Q: The target is a PHD-type domain-containing protein from Dreissena polymorpha, possibly a single domain of it: MEREKTAAEKDRRDAQRALEADERKRLKEQEESEKIKRKEERVEKRLAREQEQKKNADEKRDRGKLANKKFTCGVCGMRGRVLDESKGIVWFECDEKVCGKWYHFECLHRSEQDYLRESMEEGESWYCKACKPWLYCEE
The starting design is a 63-residue minibinder: VKFPFESIEELMEMIEIARMAIKRLMRKIARTEDDEEKEKLEIALDIAEEILDEFIEELKRRQ

In silico complex, binder last:
């Protein structure tokens, strides 16, 4: 009687351990599958980001070629960006609608450059010396 | 005009100028309704942003 109860109790514990081992195996397999899925998602996101970056770079290059057709400096007459000389070709437009000329910063007169810096600090409009020469008088 | 810039101070000044152009262009784009004029301003903005990036990378190389 006692040994039969002990044998039955051992059988129940062995069955319970087998169930727990199966559950641990199933959970481990699920965890590994989730790791693989997350890894694949990260790779996919990285590839999509790299493709978008390449597309954006190509679009910027194409817009740069278009800029060579659209801008002419009011001082030097040169068009677009001078890439091979590594010059800073930063464009500023006169805020007067009737004028609307574009300039390289380096081509502006010193007084025009100073006015640009001041207008930025104050948030004011900027007008080129050719368009509004009276703005550059010290009186 | 000699390029690349001779000093870190000149490079930092050109970075400031590029940021000034970007700020002005963004303000103008916000006020502009004509599609053709806005496109021209956006091209100038792209140029200024590219120039700023190039100057910042050069500044990092010198430091």
């Amino acid at each position: 009687m006692e040994r039969e109860k002990t044998a039955a109790e051992k059988d129940r514990r062995d069955a319970q351990r087998a169930l727990e081992a199966d559950e641990r195996k199933r959970l481990k397999e699920q965890e590994e599958s989730e790791k693989i899925k997350r890894k694949e998602e990260r790779v996919e996101k990285r590839l999509a980001r790299e493709q978008e970056q390449k597309k954006n770079a190509d679009e910027k290059r194409d817009r740069g070629k278009l800029a060579n057709k659209k801008f002419t400096c009011g001082v030097c007459g040169m068009r677009g960006r001078v890439l091979d000389e590594s010059k800073g070709i930063v464009w500023f437009e006169c805020d007067e609608k009737v004028c609307g000329k574009w300039y390289h910063f380096e081509c502006l007169h010193r007084s025009e450059q100073d006015y640009l810096r001041e207008s930025m600090e104050e948030g004011e409009s900027w007008y080129c010396k050719a368009c509004k020469p009276w703005l550059y008088c010290e009186e | 005009v000699k390029f690349p810039f001779e000093s870190i101070e000149e490079l930092m000044e050109m970075i400031e100028i590029a940021r000034m152009a970007i700020k002005r262009l963004m303000r103008k784009i916000a006020r502009t309704e004509d599609d053709e004029e806005k496109e021209k301003l956006e091209i100038a903005l792209d140029i200024a942003e590219e120039i700023l990036d190039e100057f910042i990378e050069e500044l990092k190389r010198r430091q």
Where do they meet?

A: The binder's first helix lies against the target's Phe92 and Phe105, with Glu93, Asp95 and Arg117 offering charges. Its second helix covers the target's Phe71, Trp91, Trp102 and the loop around Gly88. All structures and binding outcomes here are computed, and none has been measured. Each design is compared with the baseline, the best so far.

Q: Estimate whether swapping Glu13 to Gln and Ala44 to Val improves, impairs or maintains binding.

A: It likely impairs it greatly. Glu13 forms a salt bridge with target Arg117, which neutral Gln cannot, and branched Val may crowd Ala44's spot against target Phe71 and Trp102. No reliable pose emerges, so either could be responsible.

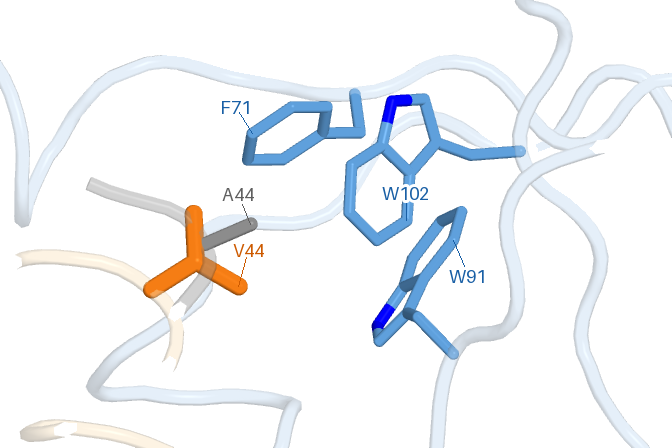
Ala44 to Val beside Phe71, Trp91 and Trp102, with old side chains gray, new ones orange and target residues blue. Throughout, dashed lines are the polar contacts of just the one model drawn; the description keeps to bonds found in a majority of the models.

Q: Is Arg24 to Tyr with Ile43 to Val a gain or a loss?

A: Seemingly a loss, with no dependable pose. Arg24 pairs with target Asp95 and hydrogen-bonds to the backbone of target Glu93; Tyr lacks its charge. Val may also fill less of Ile43's space against target Ala67 and Phe71.

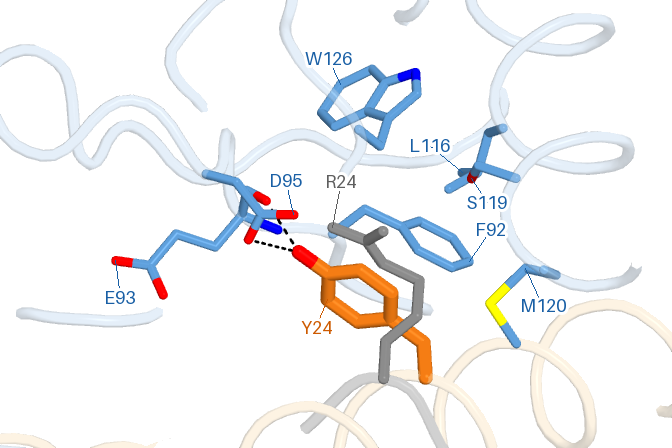
Arg24 to Tyr near target Phe92, Glu93 and Asp95.

Q: Does Lys28 to Tyr with Asp46 to Asn compromise recognition?

A: Yes, predicted recognition suffers badly, and the binder's placement becomes uncertain. Both swaps remove salt-bridging charges: Lys28 pairs with target Glu93 and Asp95, and Asp46 with target Arg63. Tyr's bulk could matter too.

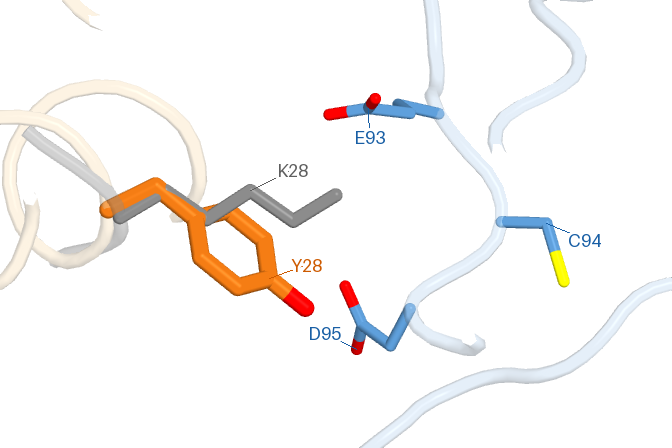
Lys28 to Tyr, laid onto the baseline pose, near target Glu93 and Asp95.

Q: How do Val1 to Ser and Glu54 to Tyr affect binding?

A: They likely improve it, and both enter the baseline. Ser1 gives up a faint touch on target Lys87, while Tyr54 grazes target Leu83, where Glu had no lasting partner. Binder Ile51 also reaches Leu83, and binder Glu50 meets target Lys60, so better seating of the second helix may contribute.

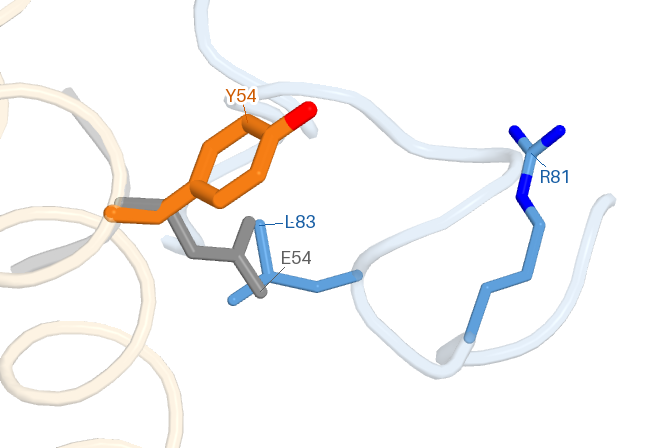
Glu54 to Tyr near target Arg81 and Leu83.

Q: Gain or loss for Glu9 to Ala with Ala48 to Asn?

A: Seemingly neither, so the baseline stays. Position 9 has no regular partner either way. Ala48 only brushes target Val90, whereas Asn hydrogen-bonds to the backbone of target Trp91. Binder Met20 loses packing on target Phe92 and Leu116, perhaps offsetting that bond.

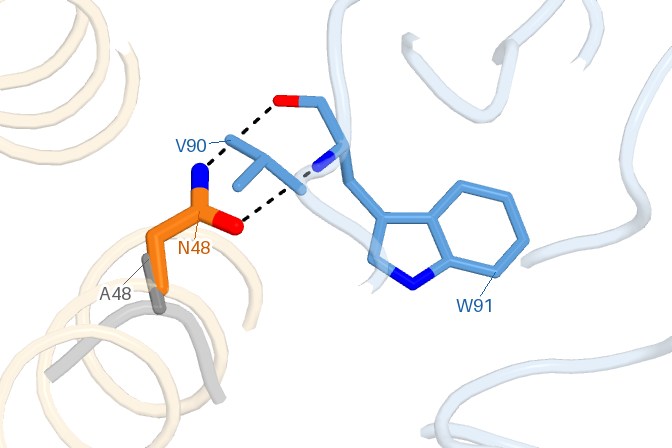
Ala48 to Asn near target Val90 and Trp91.

Q: Does recognition suffer with Glu6 to Tyr and Arg24 to Ala?

A: Yes, it is predicted to weaken. Tyr6 adds a hydrogen bond to the backbone of target Lys87, but Ala24 keeps only a contact with target Met120, losing Arg's salt bridge and backbone bond. Both designs replacing Arg24 fall behind, suggesting its long, charged side chain matters.

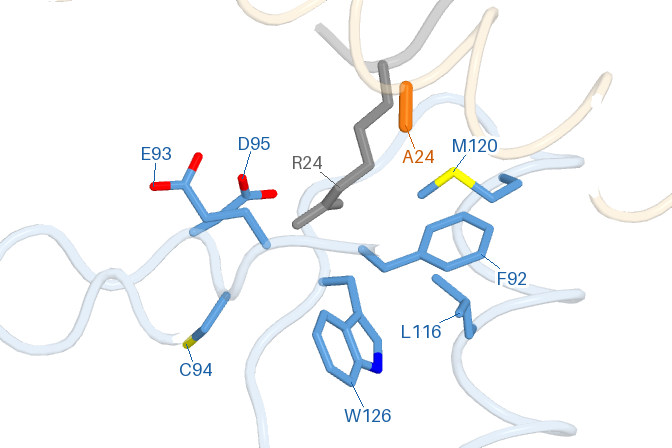
Arg24 to Ala near target Glu93, Asp95 and Met120.

Q: What is the estimate for Lys40 to Gln with Ile43 to Phe?

A: Binding is likely impaired. Gln40 keeps Lys's packing but loses its hydrogen bond to the backbone of target Lys70. Phe43 leaves target Phe71 for Gly64 and Asn68, and binder Ile47 loses target Trp91. The ring may be too large for Ile's place.

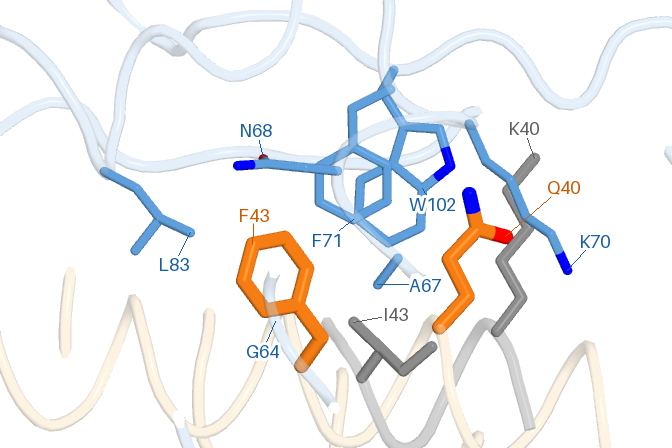
Ile43 to Phe and Lys40 to Gln near target Ala67, Lys70, Phe71 and Trp102.

Q: Are Ile51 to Val and Phe55 to Val a gain or a loss together?

A: Seemingly a gain, and both carry forward. Val51 keeps target Gly88 and Val90 but releases Leu83 and Ile89, while Val55 loses Phe's contact with Gly88. Binder Glu16 gains a salt bridge to target Arg117. Smaller side chains may suit this loop, though the contacts do not settle why.

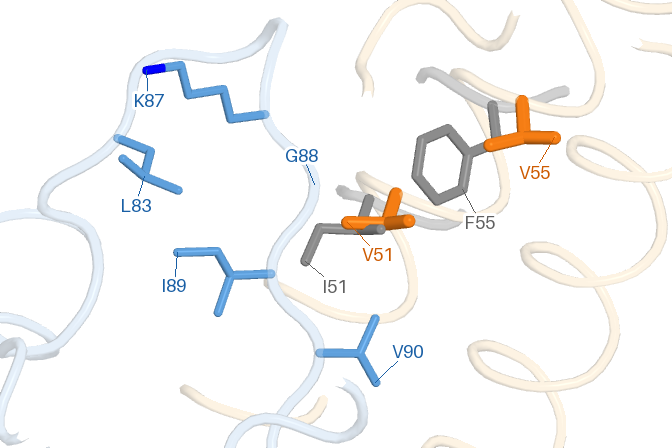
Ile51 to Val and Phe55 to Val beside the target's Lys87 to Val90 stretch.

Q: Do Ile17 to Arg and Ala18 to Leu compromise recognition?

A: Yes, severely in the prediction, leaving no trustworthy pose. Ile17 rests on target Phe92 and Phe105, a greasy patch where Arg's charge probably sits poorly, especially near target Arg117. Ala18 skims target Val90, and Leu may not fit there.

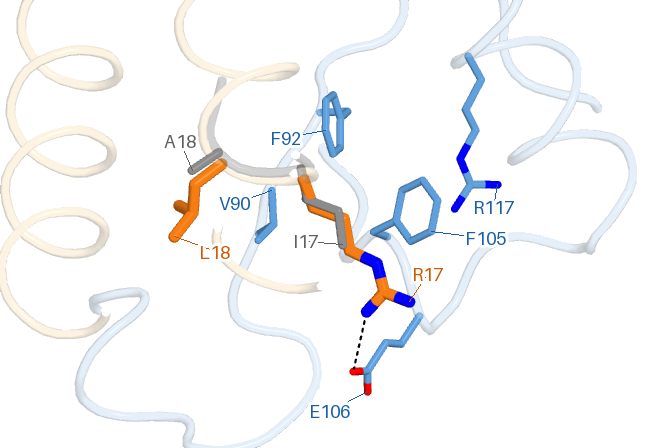
Ile17 to Arg and Ala18 to Leu near target Val90, Phe92, Phe105 and Arg117.

Q: Estimate the effect of Lys28 to Gln with Ala44 to Ile.

A: Binding likely drops sharply, with no convincing pose. Gln cannot keep Lys28's salt bridges. This is also another large setback with a branched residue at 44, hinting at little room against target Phe71 and Trp102, though neither design isolates it.

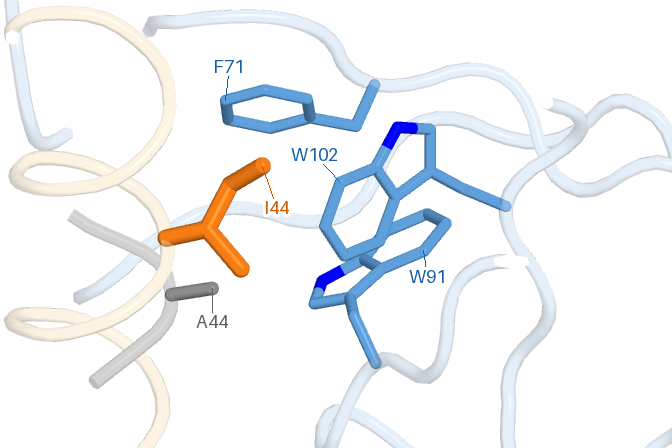
Ala44 to Ile against target Phe71, Trp91 and Trp102.

Q: Which way do Ala18 to Glu and Glu39 to Gln go?

A: Seemingly a heavy loss, and the binder finds no clear position. The original residues only graze the target, Ala18 at Val90 and Glu39 at Leu66, so lost contacts explain little. As with Leu, position 18 may lack space for anything larger.

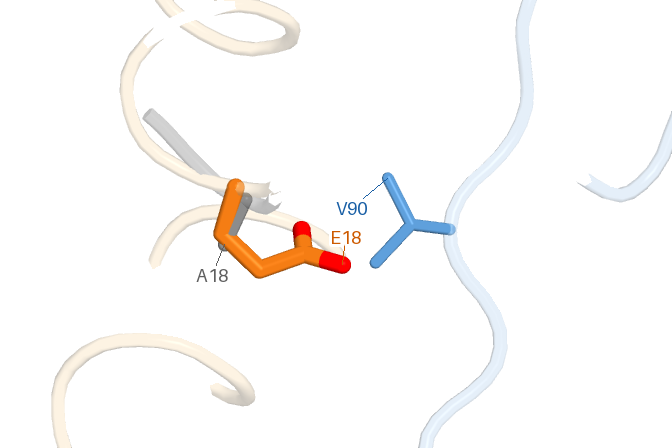
Ala18 to Glu, laid onto the baseline pose, near target Val90.

Q: Is recognition compromised by Glu37 to His with Val51 to Ser?

A: No, predicted recognition improves, making this the new baseline. Glu37 sits near the like-charged target Glu93, whereas His packs against it and hydrogen-bonds to it. Ser51 trades contact with target Val90 for a hydrogen bond to the backbone of target Ile89. Either could help. The pose also shifts, moving binder Met20 from target Phe92 and Phe105 toward Glu121.

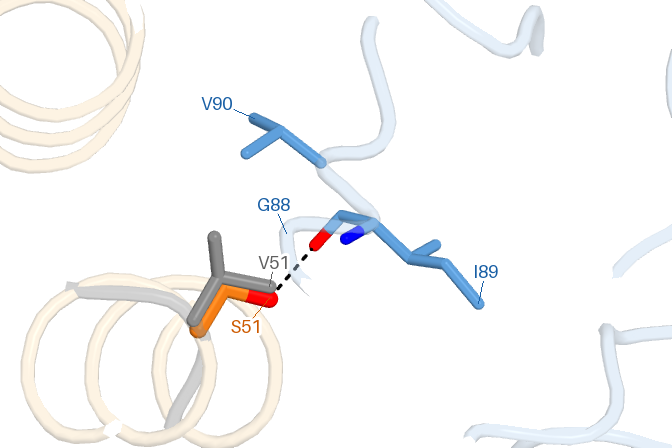
Val51 to Ser near target Gly88, Ile89 and Val90, with the old binder laid onto the new pose.

Q: What is expected from Lys2 to Arg with Glu42 to Gly?

A: Binding is likely maintained, and the baseline stands. Arg2 rests on target Ser86 where Lys brushes target Lys87, and position 42 has no lasting contact either way. Both seem peripheral.

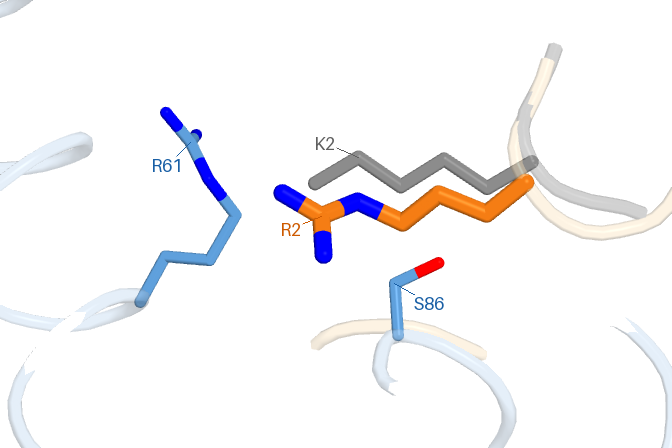
Lys2 to Arg near target Arg61 and Ser86, with the old binder laid onto the new pose.

Q: Gain or loss for Lys28 to Ala with Ile56 to Arg?

A: Seemingly a wash, so neither is kept. Position 56 stays out of contact. Ala28 drops both of Lys's salt bridges, while binder Met20 returns to target Phe92 and Phe105. Those bridges look dispensable here, so the earlier setbacks at 28 may reflect the accompanying swaps, the larger replacements or the older baselines.

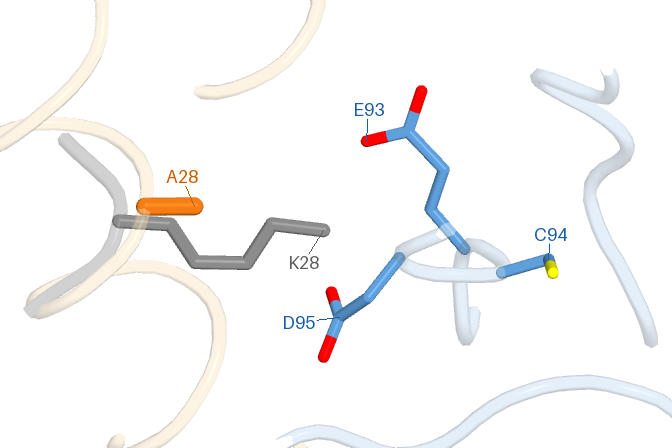
Lys28 to Ala near target Glu93 and Asp95.

Q: Do Phe3 to Gln and Leu52 to Gln hurt recognition?

A: No, predicted recognition is about the same, and the baseline holds. Gln3 loses Phe's slight touch on target Gly88, and neither residue at 52 engages the target. The pose shifts, but these hydrophobic side chains apparently add little.

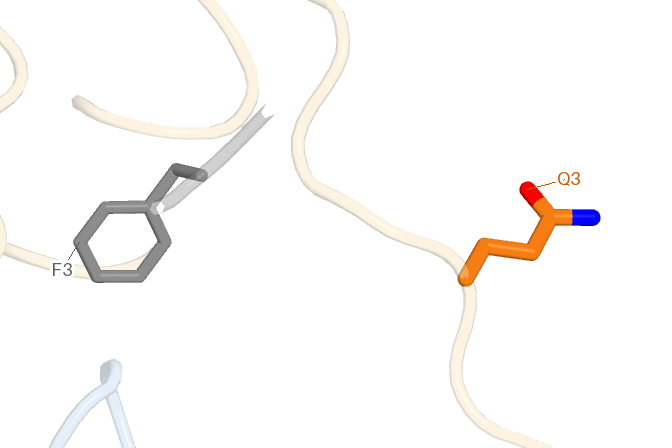
Phe3 to Gln, with the old binder laid onto the new pose and no target residue close enough to draw.

Q: Estimate the effect of Lys28 to Ser with Lys40 to Asp.

A: They likely maintain binding and are not adopted. Ser28 again forfeits the salt bridges. Asp40 gives up target Trp102 and the backbone bond to target Lys70, but forms a salt bridge with Lys70, which may compensate as the pose shifts.

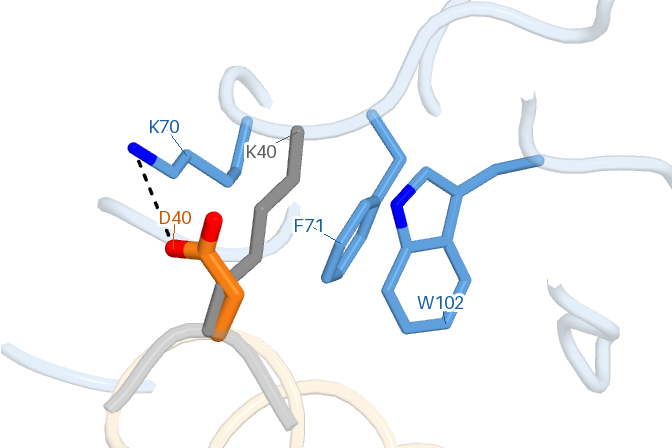
Lys40 to Asp near target Lys70, Phe71 and Trp102.

Q: Which design is best overall?

A: The one carrying Ser1, His37, Ser51, Tyr54 and Val55, with a confidently modelled interface and predicted binding far better than at the start: SKFPFESIEELMEMIEIARMAIKRLMRKIARTEDDEHKEKLEIALDIAEESLDYVIEELKRRQ

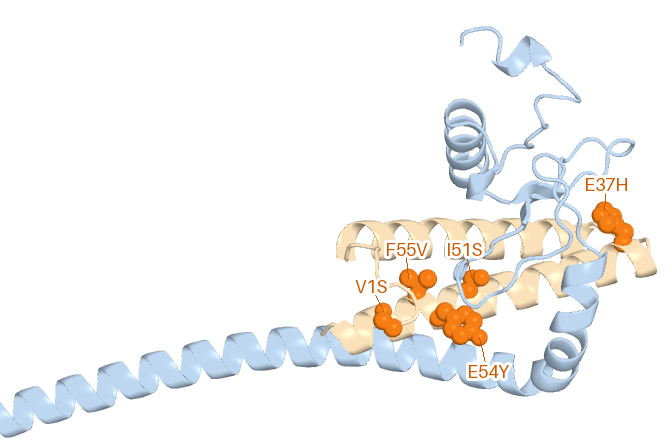
The final complex, target pale blue and binder pale orange, with side chains that differ from the start as orange spheres.

Q: What does this target want from a binder?

A: Swaps come in pairs, so single-position lessons are inferences. The predictions favor hydrophobic residues on the target's aromatic patches: binder Ile17 and Ala21 on Phe92, and binder Leu41, Ile43 and Ile47 across Phe71, Trp91 and Trp102. They favor keeping the binder's Glu13 opposite target Arg117 and Arg24 opposite target Asp95, with neutral His37 beside target Glu93 and a small residue at 51, such as Ser, that can bond to the loop backbone. Binder position 28 tolerates Ala or Ser. They disfavor enlarging binder Ala18 or Ala44, putting a charge at 17 or a ring at 43, and replacing Arg24.